The target is an HPt domain-containing protein from Aurantimonadaceae.

Target sequence: MARLQEREHGEGSAGVHPSRRSPIDLVHLCRQTAGNTALESEVLGLLVIQIERVRPVIETACESERKRLAHALKGASRNLGAFCLADAAEHLEQAPADQAAMAALLEELENTGRFAREMTAG

Starting binder: DEELIRAVEEVLSQEPSSPAIRALQNFIRGWFNLMMDLRREIEEEGFDQETQDEIELHERVLRRMVAIYYELKREYERWVRAGIEPPASLA

Here is the predicted structure of the unmutated complex.
């Protein structure tokens, strides 16, 4: 029960589609995949692959590589409805040496990756 | 991969037979545009193995999406030919 409390802020979790809070906006994804749950699982799996490719290298990458990786993450994330990850990627793209932007991106990579893996495992 | 590009362009040129198929076509268009941006980066900034690796990942993703697109399209057409109401997800 406590983990379902609003750790992020005092808002209740009674809303059906709190798109701003979920790592992936499932309403958006459902529209993009035409409601096909098998297709949803496939594209979520592809997102996991992209996250796993970027995560181990982005923190040690040079600034130009950080911008390139962040740019690609931003586009893919927006396309799939992972808007928090997309915003974090945009911030790192604009400020590749910013340690706070990097920390935020790493957190969103973990959050979004975990969410996507849980949705495809189930 | 020029063969994949032609296959994606073929998908994007089709008139979608339902709102659900149109949504998937738009999704493919988004992923295709991401790949083409990476290819343009190679042209403008020169070869980079990490960028090439990412292009290839996008190619694999697009191949899967094109296959899924035609499976859905064929499934929709089967329902229509049989005179059976398609599932809401295909309408």
């Amino acid at each position: 029960m406590a983990r379902l409390q609003e750790r992020e802020h005092g808002e209740g979790s009674a809303g059906v589609h709190p798109s701003r809070r979920s790592p992936i906006d499932l309403v958006h994804l459902c529209r993009q995949t035409a409601g096909n749950t098998a297709l949803e699982s496939e594209v979520l799996g592809l997102l996991v692959i992209q996250i796993e490719r970027v995560r181990p290298v982005i923190e040690t990458a040079c600034e130009s590589e950080r911008k390139r990786l962040a740019h690609a993450l931003k586009g893919a994330s927006r396309n799939l409805g992972a808007f928090c990850l997309a915003d974090a990627a945009e911030h790192l793209e604009q400020a590749p040496a910013d340690q706070a932007a990097m920390a935020a991106l790493l957190e969103e990579l973990e959050n979004t990756g975990r969410f996507a893996r849980e949705m495809t495992a189930g | 991969d020029e063969e994949l590009i032609r296959a994606v362009e073929e998908v994007l040129s089709q008139e979608p037979s339902s709102p659900a198929i149109r949504a998937l076509q738009n999704f493919i268009r988004g992923w295709f545009n991401l790949m083409m941006d990476l290819r343009r980066e190679i042209e403008e900034e020169g070869f980079d193995q990490e960028t090439q690796d990412e292009i290839e990942l996008h190619e694999r993703v697009l191949r899967r999406m094109v296959a899924i697109y035609y499976e859905l399209k064929r499934e929709y057409e089967r329902w229509v030919r049989a005179g059976i109401e398609p599932p809401a997800s295909l309408a």

All structures and binding changes are computed rather than measured, reflecting how a predictive model rates each variant's interface.

## Variant 1: G30F+L57A

In the starting binder, G30 on helix 2 grazes target N79, and L57 on helix 3 rests against target I49. G30F+L57A ranks far better and becomes the template for further swaps. F30 lies across target G75, A76 and N79, A57 skims target L46 and I49, and binder W31 gains a hydrogen bond to N79. The ring probably covers surface that glycine leaves bare, although neither swap is tested alone.

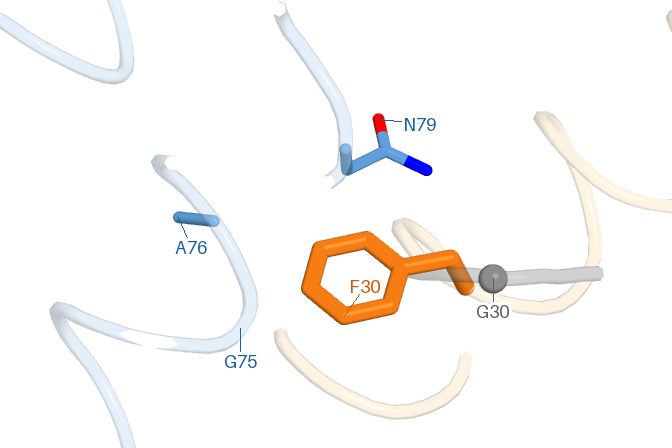
G30F beside target G75, A76 and N79, with the old side chain gray, the new one orange and target residues blue. Throughout, dashed lines are the polar contacts of just the one model drawn; the text goes by what most predictions agree on, which may be fewer bonds.

## Variant 2: V61A

V61A trims a helix 3 residue lying against target E42 and L46. Predicted affinity is higher, and the swap is kept. A61 lightly contacts target L39, E42, V43 and L46, while binder T51 gains a hydrogen bond to target R53 and binder E41 loses its salt bridge to target R68. A smaller side chain may let the helices settle together more comfortably.

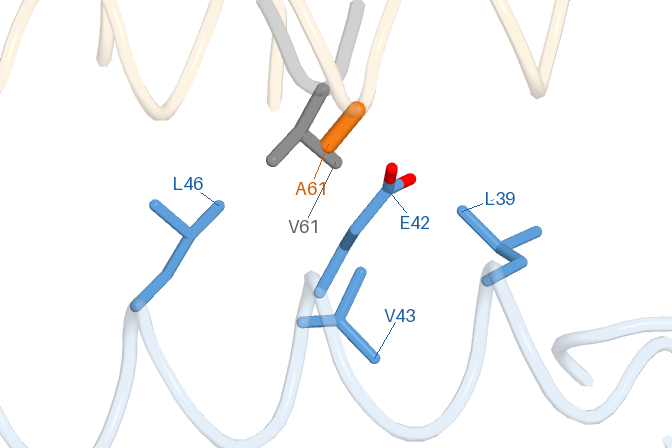
V61A with target L39, E42, V43 and L46.

## Variant 3: F30Y+W31Y

Binder F30 covers target G75, A76 and N79, while binder W31 contacts target L46 and L80 and hydrogen-bonds to N79. Making both tyrosine is predicted to be severely damaging. Y30 keeps its contacts and hydrogen-bonds to the A76 backbone, but Y31 meets target V43 and L46, losing L80 and the N79 bond. Those losses may outweigh the gains.

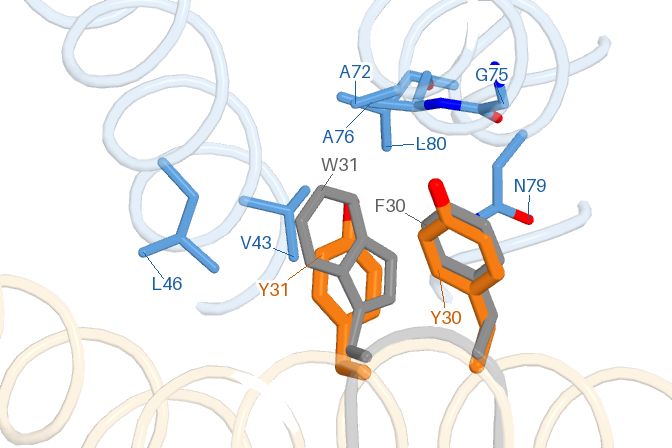
F30Y+W31Y with target V43, L46, G75, A76, N79 and L80.

## Variant 4: R60N+R64F

On helix 3, R60 brushes target E42, while R64 lies along target A38 and L39 and forms a salt bridge with E42. R60N+R64F ranks far worse than the template. The model cannot place this binder reliably, so its contacts are unknown. Removing positive charge near E42 is a plausible cause.

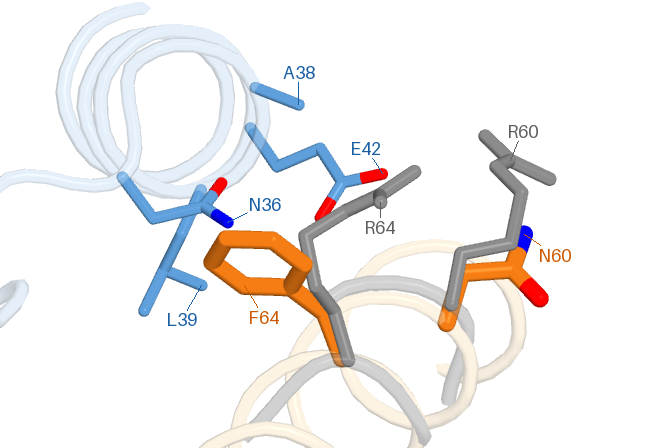
R60N+R64F laid onto the template's pose, near target N36, A38, L39 and E42.

## Variant 5: H58I

H58I replaces a helix 3 histidine that leans on target L46. Predicted affinity is much lower. I58 still reaches L46, but binder W31 loses contact with target L80, suggesting that the branched side chain disturbs nearby packing in this template.

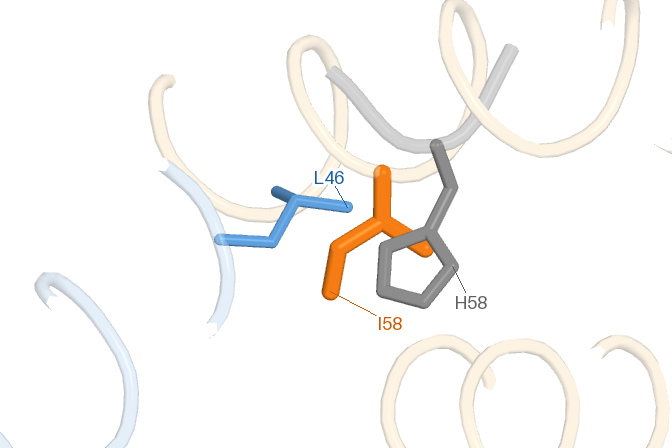
H58I beside target L46.

## Variant 6: W31L+I68L

Binder W31 engages target L46, N79 and L80, and I68 on helix 3 contacts target N36 and L39. With leucine at both positions, the variant ranks far worse. No dependable binding arrangement emerges. Leucine lacks tryptophan's breadth and hydrogen-bond donor, which may matter, though I68L could also contribute.

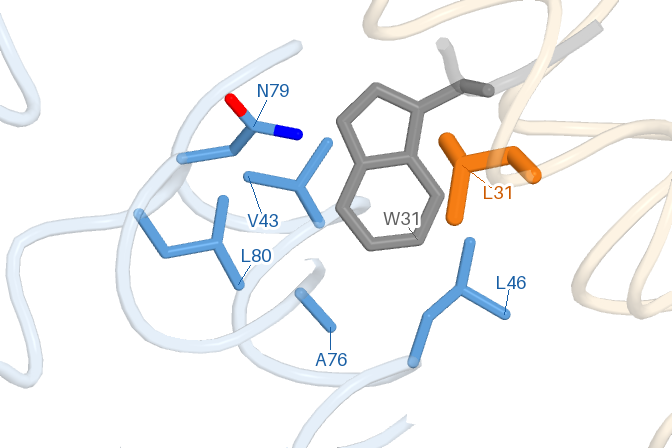
W31L with target V43, L46, A76, N79 and L80.

## Variant 7: W31E+A57I

This pair replaces binder W31, beside target L46, N79 and L80, and binder A57, which just reaches target L46 and I49. It is predicted to be highly damaging. The binder's placement is uncertain, but burying a carboxylate among leucines would probably be costly, and isoleucine might add crowding.

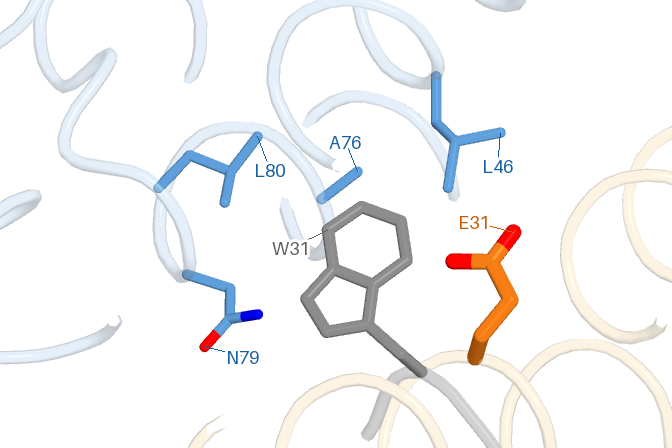
W31E with target L46, A76, N79 and L80.

## Variant 8: W31N

W31N alone changes the binder residue that spans target L46 and L80 and bonds to N79. Predicted affinity falls far below the template's. N31 retains only a glancing contact with L46. This single swap isolates the tryptophan's importance: a small polar group apparently cannot fill its largely hydrophobic site.

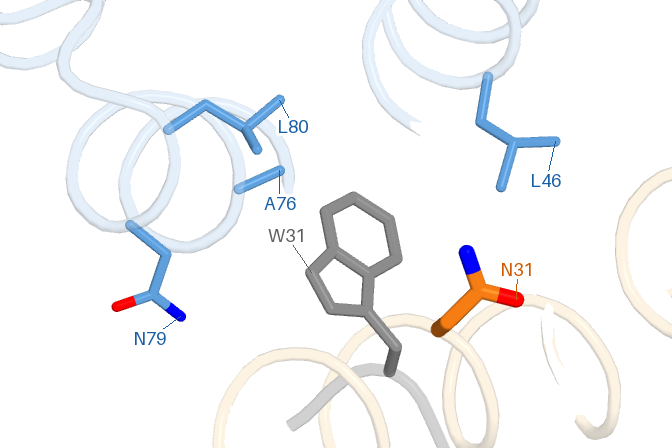
W31N with target L46, A76, N79 and L80.

## Variant 9: L24F+L34R

On helix 2, L24 and L34 lightly touch target Q32 and Q50, respectively. L24F+L34R is predicted to be advantageous, and both swaps enter the template. F24 settles against target T33, A34 and L39, whereas R34 only brushes target Q50 and A72. Binder D48 and E50 also gain salt bridges to target R53. The ring's broader contact is a likely contributor, but the two effects are not separated.

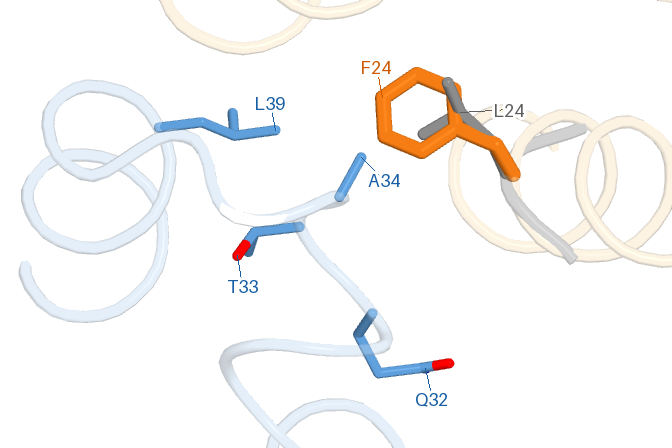
L24F with target Q32, T33, A34 and L39.

## Variant 10: H58I

H58I is now made in the updated template, where binder H58 still contacts target L46. The ranking is about the same, and histidine stays. I58 holds L46, binder W31 loses packing against target N79, and binder R34 approaches the like-charged target R53. These contacts do not explain why the swap is tolerated here but damaging earlier.

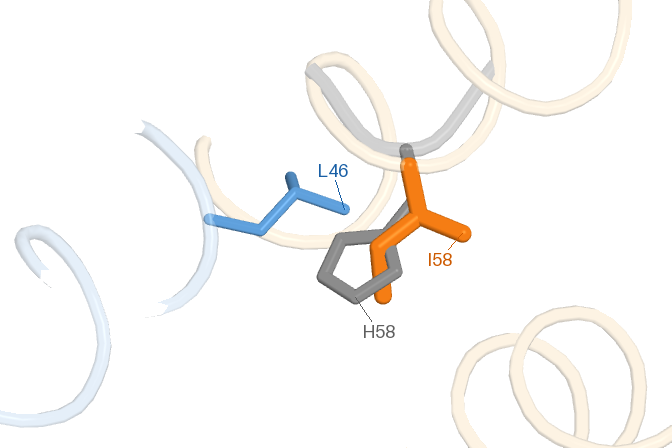
H58I in the updated template, beside target L46.

## Variant 11: E54A+A57P

On helix 3, E54 contacts target I49 and forms a salt bridge with target R53, while A57 grazes target L46 and I49. E54A+A57P is predicted to be tolerated, but is not adopted. A54 loses the bridge, P57 rests on I49, and binder E41 pairs with R53, perhaps compensating. Proline usually strains a helix, yet no net penalty appears here.

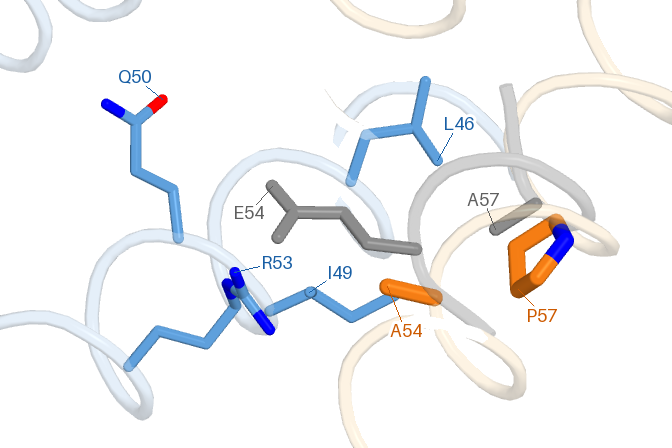
E54A+A57P with target L46, I49, Q50 and R53.

## Variant 12: S17L+F47Y

S17L+F47Y changes two binder loop residues that make no consistent contact with the target. Predicted affinity is essentially unchanged, and the template stands. Neither new residue engages the target, which probably explains the indifference.

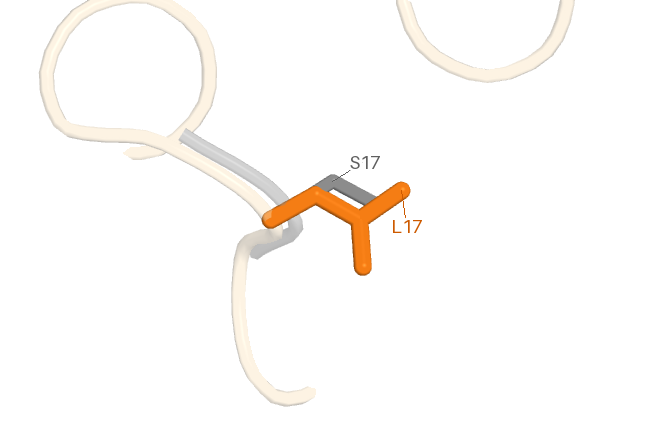
S17L, with no target residue close enough to be drawn.

## Variant 13: F27L+R34T

F27 on helix 2 nestles among target Q32, T33, V43, N79 and L80, while binder R34 skims target Q50 and A72. F27L+R34T ranks worse. L27 keeps only Q32, T34 makes no lasting contact, and binder D48 and E50 lose their bridges to target R53, although binder E41 gains one. Lost aromatic packing is a likely cause, but R34T may share responsibility.

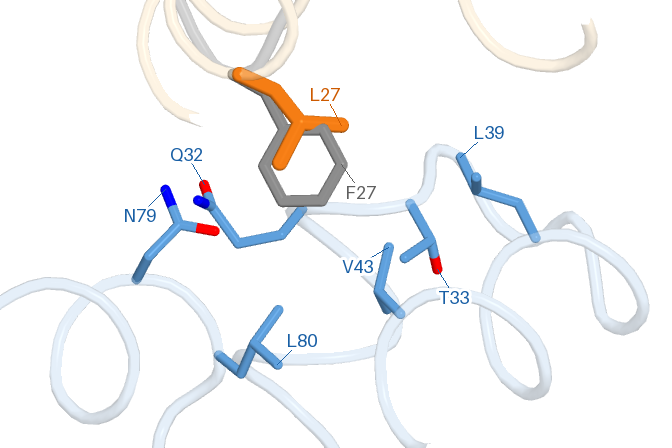
F27L with target Q32, T33, L39, V43, N79 and L80.

## Variant 14: M65Y

M65Y replaces a helix 3 methionine that rests on target L39. The swap is predicted to be strongly damaging. Y65 still meets L39, but packing is lost between binder F27 and target L80, and between binder R64 and target E42. The rigid ring may shift an interface that accommodates flexible methionine.

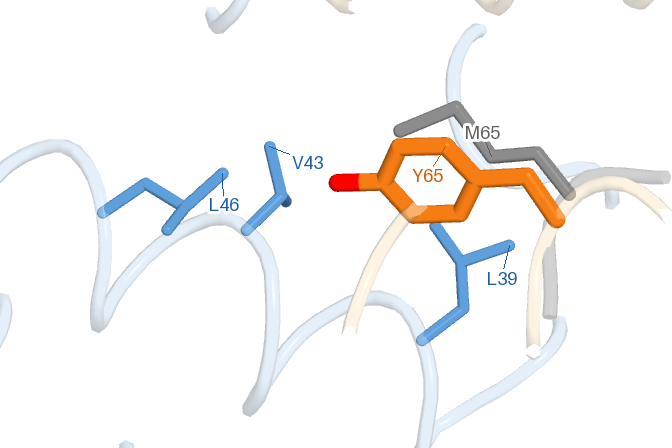
M65Y with target L39, V43 and L46.

## Variant 15: W31Y+R64E

Binder W31 now contacts target L46, A76, N79 and L80, and binder R64 lies along target A38 and L39, pairing with target E42. W31Y+R64E has much lower predicted affinity. The modelled complex is too uncertain to interpret. Repulsion between E64 and E42 could compound the loss of tryptophan.

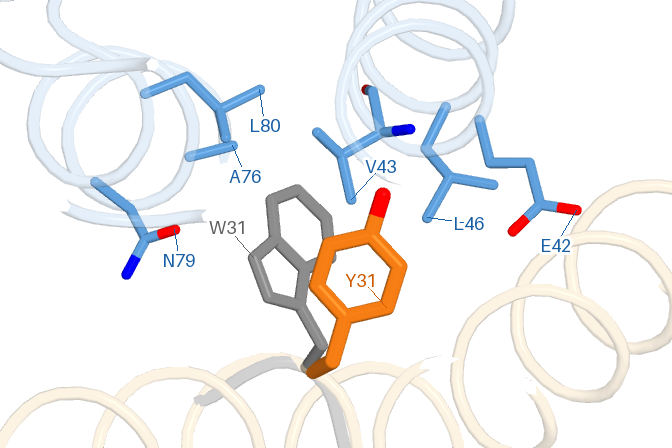
W31Y laid onto the template's pose, near target E42, V43, L46, A76, N79 and L80.

## Variant 16: E54Q+A61R

Binder E54 contacts target I49 and pairs with target R53, while binder A61 sits lightly against target L39, E42 and L46. E54Q+A61R ranks far worse, and no reliable placement is found. Because an earlier variant tolerates losing E54's charge, and shrinking position 61 helps, crowding by arginine is the likelier explanation.

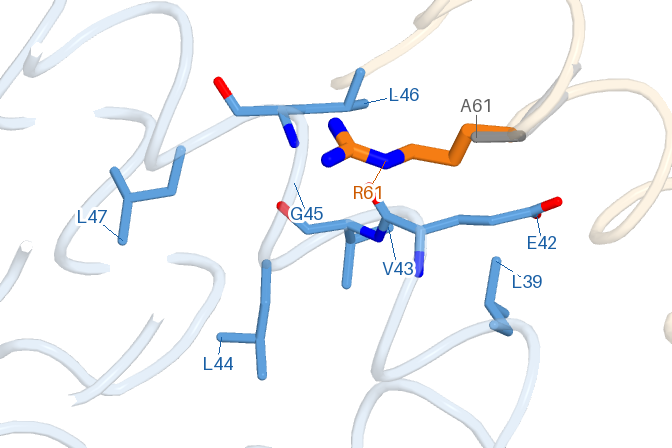
A61R laid onto the template's pose, near target L39, E42, V43 and L46.

## Variant 17: E50A

E50A alters a helix 3 residue that holds target R53 through a salt bridge and a backbone hydrogen bond. The swap is predicted to be neutral and is not kept. A50 only grazes R53, but binder D48 and E54 probably supply enough negative charge nearby.

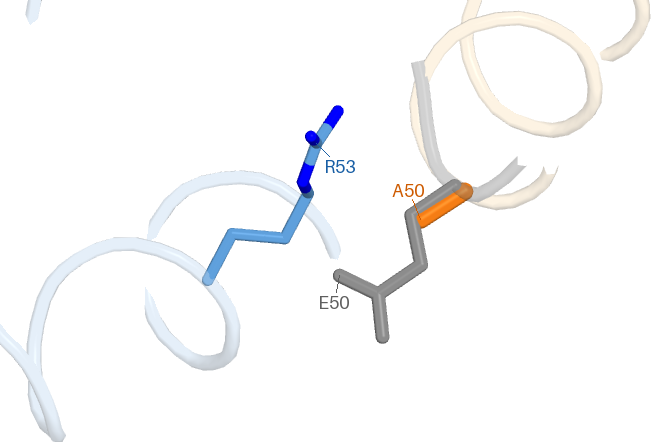
E50A beside target R53.

## Variant 18: E50G+E54D

Binder E50 and E54 both pair with target R53, and E54 also contacts target I49. E50G+E54D ranks about level with the template, which is retained. G50 disengages, and binder D48 and T51 lose their links to R53. However, D54 preserves the glutamate's contacts and binder E41 gains a bridge to R53, suggesting that this arginine readily exchanges partners.

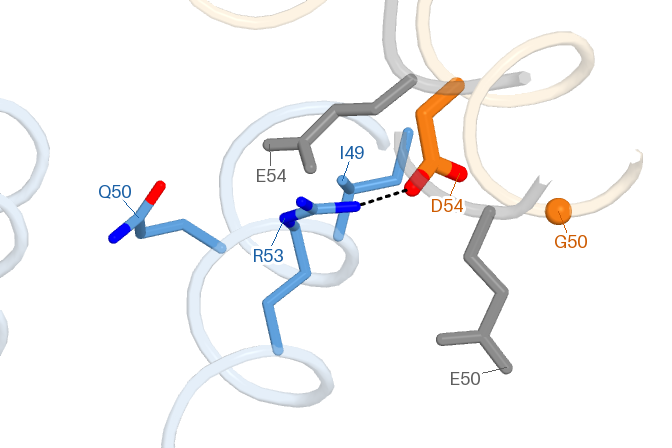
E50G+E54D with target I49, Q50 and R53.

## The final design and the target's preferences

The best design overall is variant 9, which carries L24F+G30F+L34R+L57A+V61A and ranks far better than the start, with a confidently predicted interface.

Final binder: DEELIRAVEEVLSQEPSSPAIRAFQNFIRFWFNRMMDLRREIEEEGFDQETQDEIEAHERALRRMVAIYYELKREYERWVRAGIEPPASLA

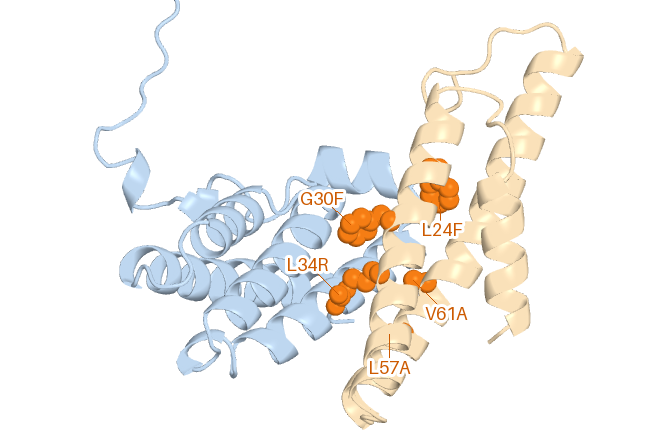
The final complex, with the target pale blue, the binder pale orange and side chains that differ from the start as orange spheres.

The predictions favor an aromatic face on binder helix 2. F24 covers target T33, A34 and L39, F27 reaches target V43 and L80, and F30 lies over target G75 and A76. Binder W31 has the strongest support, combining broad hydrophobic contact with a hydrogen bond to target N79. Every variant that replaces it ranks far worse.

On binder helix 3, the predictions favor a small residue at 61, flexible methionine at 65 and, judging from paired swaps, a positive R64 opposite target E42. Binder I68 and L72 extend the hydrophobic contact to target L39 and A34, respectively, and binder H58 is the safer choice against target L46. Acidic residues surround target R53, though no particular one appears essential. The changes to avoid are shrinking the aromatic face, adding bulk at binder positions 61 or 65, and removing or reversing the charge that faces target E42.